# Side-chain replacements in an antibody Fv against a Shinella DUF4180 protein

The surface covered by this antibody Fv is formed mainly by helices and neighbouring loops of the DUF4180 domain-containing protein from Shinella kummerowiae. It mixes exposed aromatic rings with polar and charged side chains. Nothing here has been measured: all structures and outcomes are computed predictions.

Target sequence: MDWIDMGGTKVLLLPVKGPQITTEADGNDVIGEAFSVEAELIAIPVERLGSSFLRLETRLAGTIFQKFVNYHLRCAIIGDIAPLLEGSKALRDFVRETNKGRSIWFVDDLDGLRAKLAREKA

Starting design: VH: EVQLQQSGPELVKPGASVKISCKASGYTSTYYFINWMKQSPEKSLEWIGEIEVDTGETTDNQKFKAKATLTVDKSSSTAYMQLKSLTSEDSAVYYCARTPRVYWGQGTSVTVSS VL: DIVLTQSPASLAVSLGQRATISCRASESVSSNDGHIYQWYQQKPGQPPKVLIYAVSFLASGVPARFSGSGSGTDFSLNIHPVEEDDIAMYFCQQISEKLITFGGGTKLEIK

The two are predicted to dock like this:
């Protein structure tokens, strides 16, 4: 399990290939992985999300993100979700409001994450 | 090696105040929280509150809000809990603990005796 | 808000046997609440030590004979085989956004 130092922030980057996150219990496994390396932030590629994760009516994303917040674990979803955003106003609003905080971020790629972390420290 | 060192035992009279310290060492990150717990001889553990070391922001258990005040001195990596208006009900062992990954201090015994 | 009820309050188990400790949350927690459950061990004269994070994830250095499981409002800590070193108090804990609560504890003894 590999981590990356992003300007003083210890980031666990999950591999693009691996089990998809489809249940609340999968969120517990992600927390366990983060704790095994003492990560401050988990970067989750969109490819690791099951098809139901960002369908807001399932409430899966909300439940799992709340677990991360309760453990003081930060999270970034990495990748292009534009097609999903075009199909759902609710998701567009959720992503926009969530990105205003510092706990859960949606960014296009790792460079976007690095830039967001750098601006936070400025 | 991560360590949390708490100040020593306190024997105090009713109505007094005490301030318990919790010094953190061995950490390479400043992103962590110090939690405080009370354990009395006949009661289970009770959470008093937490403080984020980097910002000094607290989340308090409402039951203890009038009793305990949490502070931190970031430059010395030391968290403090002040207990005021002590009564015999406050006699207990008090622990600090780091989160998100949990490590507990050794505990501080407070005895309130008339 | 959430009361954790542990059972049994006291448990005597022969060496090599299985010990099971239960923790039940007072409210049915919806899947969206994000509440988290942990287990602690406290040996006499020592501070508590975390055994299990996130229902089932063993903390570093904890032997594999400890395991955690559960969902919804019902959670369990399992110890098999029980060893003399396991004589301790055991606590479950829940973590929510604004409140952390503990179970009343279970004392494990060797009979």
């Amino acid at each position: 399990m590999d981590w990356i130092d992003m300007g003083g922030t210890k980031v666990l980057l999950l591999p693009v290939k691996g089990p998809q996150i489809t249940t609340e219990a999968d969120g517990n496994d992600v927390i366990g992985e983060a704790f095994s390396v003492e990560a401050e932030l988990i970067a989750i590629p969109v490819e690791r999300l099951g098809s139901s994760f960002l369908r807001l009516e399932t409430r899966l994303a909300g439940t799992i993100f709340q677990k991360f917040v309760n453990y003081h674990l930060r999270c970034a979803i990495i990748g292009d979700i534009a097609p999903l955003l075009e199909g759902s106003k609710a998701l567009r609003d959720f992503v926009r409001e969530t990105n205003k905080g510092r706990s859960i971020w949606f960014v296009d790629d790792l460079d976007g994450l690095r830039a967001k972390l750098a601006r936070e420290k400025a | 090696e991560v360590q949390l060192q708490q100040s020593g035992p306190e024997l105090v009279k009713p109505g007094a105040s005490v301030k318990i310290s919790c010094k953190a060492s061995g950490y390479t990150s400043t992103y962590y929280f110090i939690n405080w717990m009370k354990q009395s001889p006949e009661k289970s553990l009770e959470w008093i509150g937490e403080i984020e070391v980097d910002t000094g922001e607290t989340t308090d258990n409402q039951k203890f809000k009038a009793k305990a005040t949490l502070t931190v001195d970031k430059s010395s990596s030391t968290a403090y809990m002040q207990l005021k208006s002590l009564t015999s009900e406050d006699s207990a062992v008090y622990y600090c603990a780091r989160t998100p990954r949990v490590y507990w201090g050794q505990g501080t015994s407070v005895t309130v005796s008339s | 808000d959430i009361v954790l009820t542990q059972s049994p309050a006291s448990l005597a188990v022969s060496l090599g046997q299985r010990a099971t400790i239960s923790c039940r949350a007072s409210e049915s927690v919806s899947s969206n609440d994000g509440h988290i459950y942990q287990w602690y061990q406290q040996k006499p004269g020592q501070p508590p030590k975390v055994l299990i994070y996130a229902v089932s994830f063993l903390a570093s250095g904890v032997p594999a004979r400890f395991s955690g499981s559960g969902s919804g409002t019902d959670f369990s800590l399992n110890i098999h085989p029980v060893e003399e070193d396991d004589i301790a108090m055991y606590f479950c804990q829940q973590i929510s956004e604004k409140l952390i609560t503990f179970g009343g504890g279970t004392k494990l003894e060797i009979k």

Numbering is sequential along each chain, and binder residues are marked VH or VL. At the start, VL covers the target's helical residues, including N28, G32, F35, K67, N70 and Y71. VH meets the target's F35, E38, E40, H72 and R74. Each mutant is built on the best design so far, called the reference, and compared with it.

## VL Y53D

With the starting design as the baseline, VL Y53D sharply lowers predicted affinity. This framework tyrosine lies against the target's F35. Aspartate still reaches F35 and adds a hydrogen bond to the target's Y71, but VL Q38 loses its own bond to that tyrosine. A small carboxylate is costly to shield from water and is probably a poor neighbour for these rings. Y53 stays.

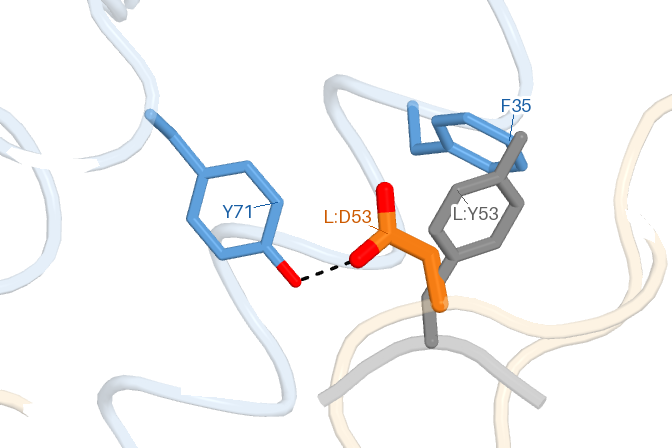
VL Y53D beside the target's F35 and Y71, with the old side chain gray, the new one orange and target residues blue. Throughout, dashed lines are the polar contacts of just the one model drawn; the description keeps to bonds found in a majority of the models.

## VL N32L

In the VL N32L mutant, predicted binding is about as strong as in the reference. The asparagine, in CDR-L1, takes part in a backbone hydrogen bond with the target's T63, whereas leucine makes no lasting contact. That bond appears dispensable, but leucine offers no advantage and is not kept.

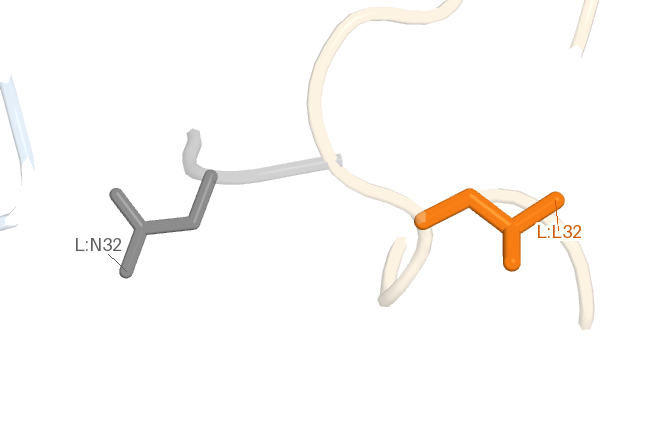
VL N32L, with the old binder laid onto the new pose and no target residue near enough to draw.

## VL Q38W

The VL Q38W mutant is predicted to bind less avidly than the reference. This CDR-L1 glutamine rests against the target's Y71 and hydrogen-bonds to it. Tryptophan meets the target's F35 instead, and the pose shifts. VL G34 and VL A54 lose their backbone bonds with the target's N70 and Y71, while VL D33 comes close to the like-charged target E24. The indole seems too bulky for a place that suits a slender polar group. Q38 stays.

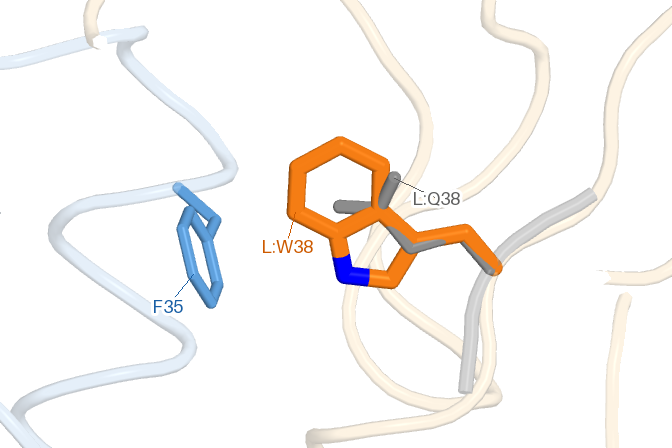
VL Q38W and the target's F35, with the old binder laid onto the new pose.

## VL G34Q

With VL G34Q, the binder is predicted to hold the target less firmly. The CDR-L1 glycine forms a backbone hydrogen bond with the target's N70. Glutamine touches the target's Q66 but gives up that bond, and VL E97 also loses its backbone bond with N70. Glycine may permit a loop shape or a close approach that a side chain hinders, and it is retained.

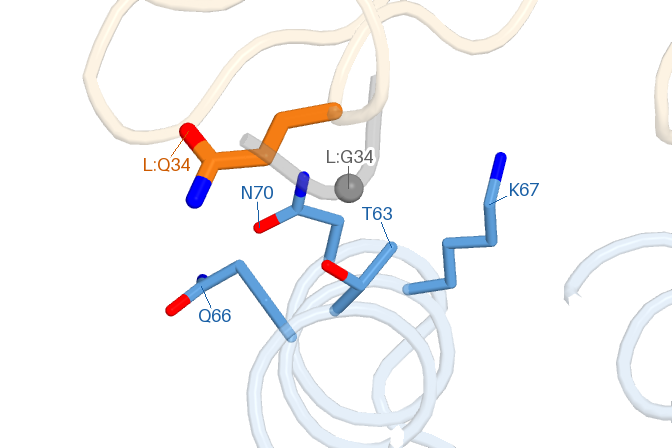
VL G34Q with the target's T63, Q66, K67 and N70.

## VL F57S

Relative to the reference, VL F57S raises predicted affinity. The CDR-L2 phenylalanine lies over the target's G32, while serine only grazes G32 and the target's N28. Nearby, VL A54 gains contact with the target's I31. Removing the ring plausibly lets the loop settle closer to the helix, so a residue that touches the target is not necessarily helping. This mutant becomes the reference.

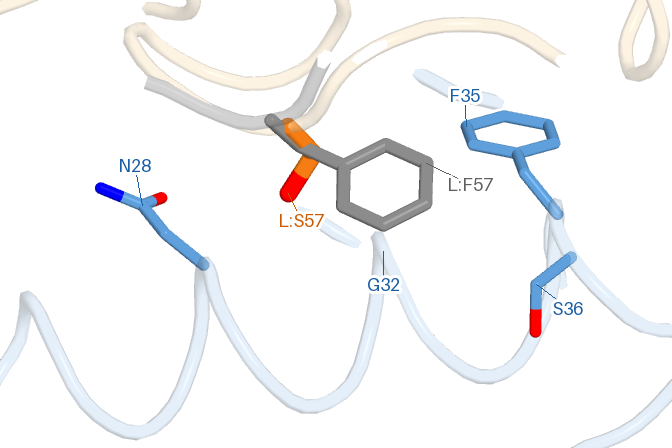
VL F57S with the target's N28, G32, F35 and S36.

## VH S29F

In the VH S29F mutant, modelled binding is weaker than in the reference, where this CDR-H1 serine hydrogen-bonds to the target's E40. Phenylalanine cannot make that bond and finds no other partner. VH Y31 also loses its bond to the backbone of the target's H72 and its contact with the target's R74, and VL I95 parts from the target's Y71. The small hydroxyl probably helps seat this edge of the interface. S29 stays.

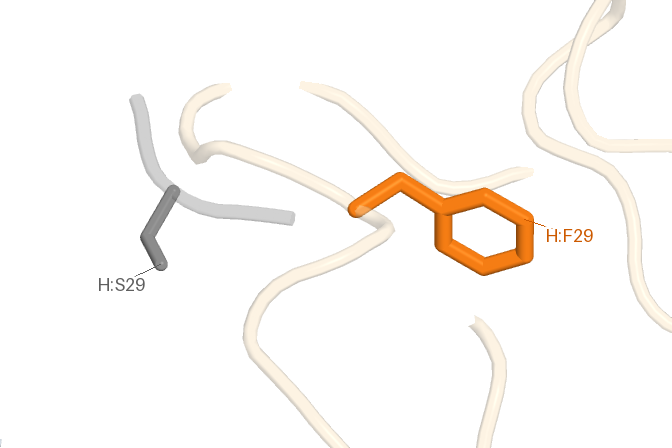
VH S29F, with the old binder laid onto the new pose and no target residue within drawing distance.

## VL A54W

The VL A54W mutant is predicted to bind far less avidly than the reference. The CDR-L2 alanine fits against the target's N28 and I31 and has a backbone hydrogen bond with the target's Y71. Tryptophan spreads over the target's I31, G32 and F35, losing that bond and shifting the pose. VH R101 gains a salt bridge to the target's E40, but VH Y31 loses its hold on E40 and the target's H72. The large ring appears to pry the Fv out of position. A54 stays.

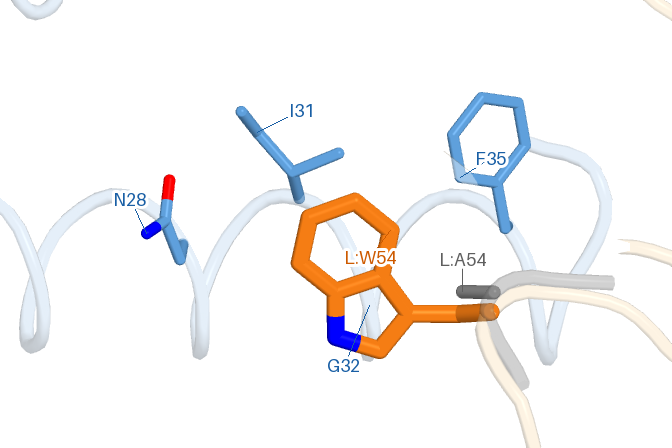
VL A54W with the target's N28, I31, G32 and F35, the old binder laid onto the new pose.

## VL I36E and VL Y53H

With VL I36E and VL Y53H together, the binder is predicted to hold the target more firmly. In CDR-L1, glutamate keeps the isoleucine's contacts with the target's K67 and Y71 and adds a salt bridge to K67, although VL H35 loses its backbone bond with that lysine. The framework histidine keeps a ring against the target's F35 but lacks the contact with Y71 that the tyrosine has in the reference.

The charge pair is an attractive explanation, though this mutant alone cannot separate the replacements. Both enter the reference.

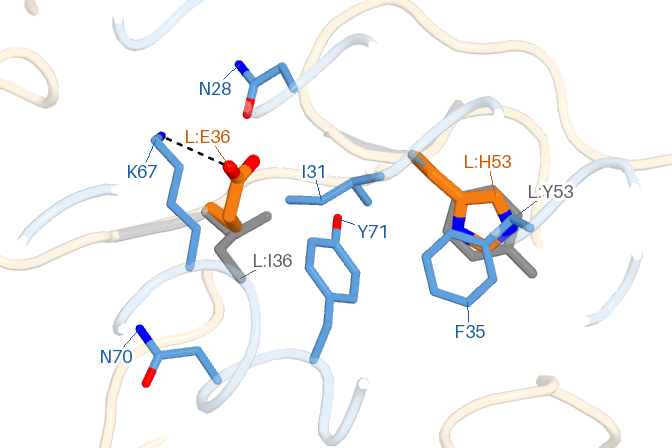
VL I36E and VL Y53H with the target's N28, I31, F35, K67, N70 and Y71.

## VL E36I

Against the new reference, VL E36I lowers predicted affinity. Restoring isoleucine while keeping VL H53 removes the salt bridge to the target's K67. The Fv adopts a different pose, in which isoleucine meets the target's F35 rather than K67 and Y71. This isolates a benefit from glutamate when H53 is present, probably because pairing with the lysine helps fix the orientation. It does not establish that histidine helps. E36 stays.

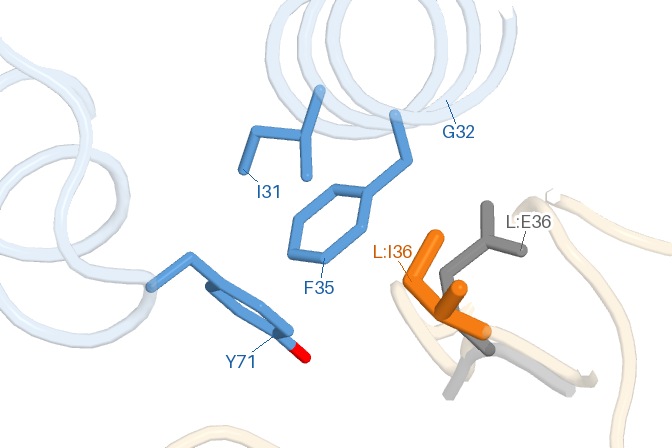
VL E36I with the target's I31, G32, F35 and Y71, the old binder laid onto the new pose.

## VL S57N and VL S96F

In the mutant combining VL S57N and VL S96F, predicted binding is weaker than in the reference. Asparagine in CDR-L2 presses on the target's G32, which serine only brushes. Phenylalanine in CDR-L3 gives up the serine's faint contact with the target's N70 and finds no partner. VL E36 gains contact with N70 and a hydrogen bond to the target's Y71, yet the design still falls behind. Renewed crowding at G32 would fit the F57S result, but either replacement could be responsible. Both serines stay.

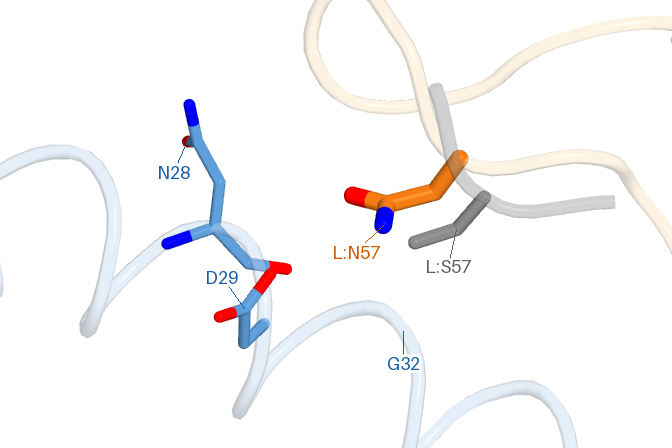
VL S57N with the target's N28, D29 and G32.

## VH R101G

The VH R101G mutant is expected to bind about as well as the reference. This CDR-H3 arginine forms a salt bridge with the target's E38, while glycine merely skims the target's F35. VH Y103 picks up a hydrogen bond to E38, which may compensate. Alternatively, the salt bridge may contribute little to begin with. The reference is unchanged.

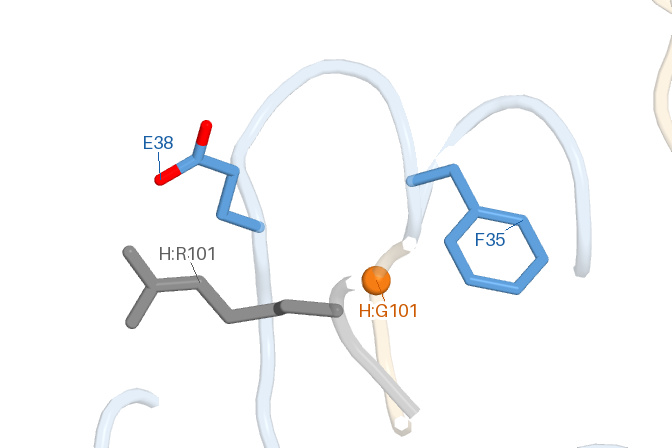
VH R101G with the target's F35 and E38.

## VH R101F

With VH R101F, the binder is predicted to hold the target more firmly. The salt bridge to the target's E38 goes again, and phenylalanine makes no persistent target contact, so its own contacts do not explain the gain.

Its neighbours do change: VH T99 now meets the target's Y71 and H72, and VH P100 trades the target's H72 and L73 for F35. VH D54 loses a salt bridge to the target's R102. Since glycine brings no gain, removing arginine is not enough, and the ring may help by reshaping CDR-H3. This mutant becomes the reference.

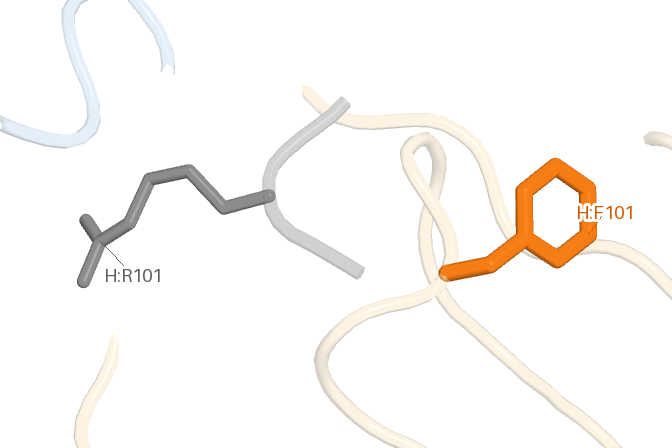
VH R101F, with the old binder laid onto the new pose and no target residue close enough to show.

## VL S31T and VL A54N

With the reference as the baseline, VL S31T and VL A54N together greatly lower predicted affinity. Threonine in CDR-L1 loses the serine's backbone bond with the target's T63. Asparagine in CDR-L2 makes side-chain hydrogen bonds to the target's N28 and K67 and keeps the backbone bond with Y71, but abandons the alanine's snug fit against N28 and I31.

Despite new salt bridges from VH, established contacts fail: VL Q38 loses its bond to the target's Y71, and VH Y31 parts from the target's E40 and H72. The resemblance to A54W suggests that VL position 54 has little spare room, though threonine may share the blame. Neither replacement is kept.

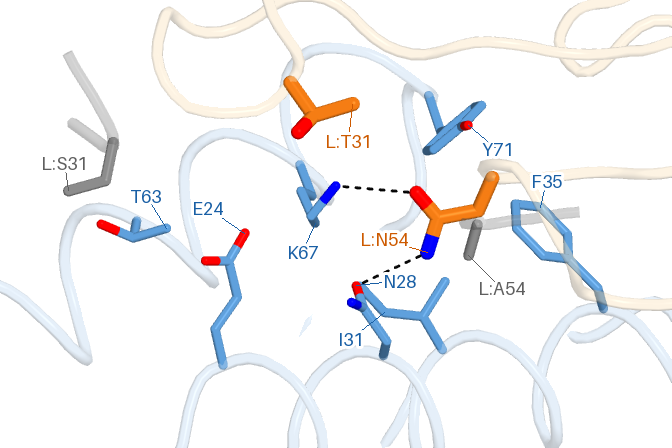
VL A54N and VL S31T with the target's E24, N28, I31, F35, T63, K67 and Y71.

## VH F33Y

In the VH F33Y mutant, predicted binding is about as strong as in the reference. Both rings lie against the target's H72 from this CDR-H1 position, and the added hydroxyl gains no hydrogen bond to the target. The shared ring seems to supply the contact. F33 stays.

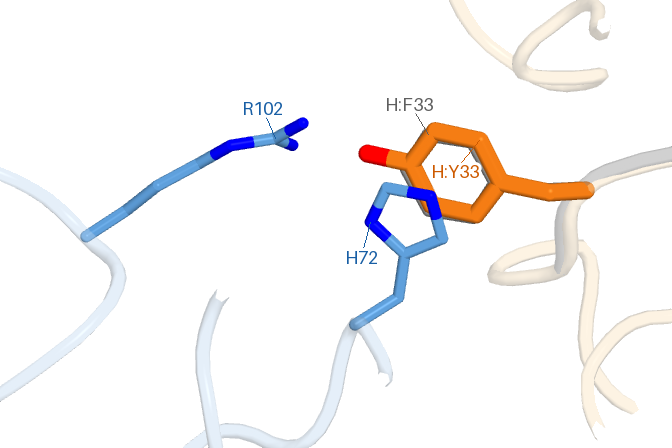
VH F33Y with the target's H72 and R102.

## The resulting design

The best design carries VL I36E, VL Y53H, VL F57S and VH R101F. It is predicted to bind far better than the starting Fv, and its interface is modelled with confidence.

Final design: VH: EVQLQQSGPELVKPGASVKISCKASGYTSTYYFINWMKQSPEKSLEWIGEIEVDTGETTDNQKFKAKATLTVDKSSSTAYMQLKSLTSEDSAVYYCARTPFVYWGQGTSVTVSS VL: DIVLTQSPASLAVSLGQRATISCRASESVSSNDGHEYQWYQQKPGQPPKVLIHAVSSLASGVPARFSGSGSGTDFSLNIHPVEEDDIAMYFCQQISEKLITFGGGTKLEIK

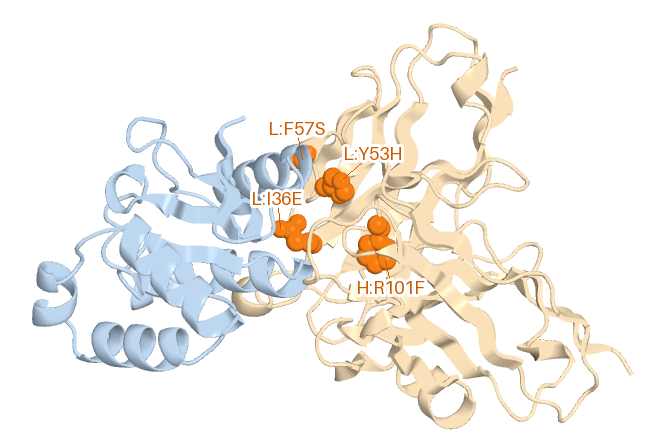
The final complex, with the target pale blue, the binder pale orange and side chains that differ from the start as orange spheres.

## What this target asks of a binder

The predictions favor an interface centred on the target's N70, Y71 and H72, flanked by its F35 and K67. In VL, that means glutamate at 36 to pair with K67, glutamine at 38 to bond with Y71, glycine at 34 beside N70, and a ring at 53 against F35. Small side chains, alanine at VL 54 and serine at VL 57, suit the helix bearing the target's N28, I31 and G32.

In VH, the predictions favor S29 and Y31 near the target's E40, and accept either phenylalanine or tyrosine at 33 against H72. Phenylalanine is preferred at VH 101, apparently for an indirect effect, and the arginine's salt bridge to the target's E38 is expendable.

The replacements to avoid are bulky rings at VL 38, VL 54 and VH 29, aspartate at VL 53, and glutamine at VL 34. Each is predicted to weaken binding while disturbing hydrogen bonds around the target's N70, Y71 and H72, even when it adds a contact of its own.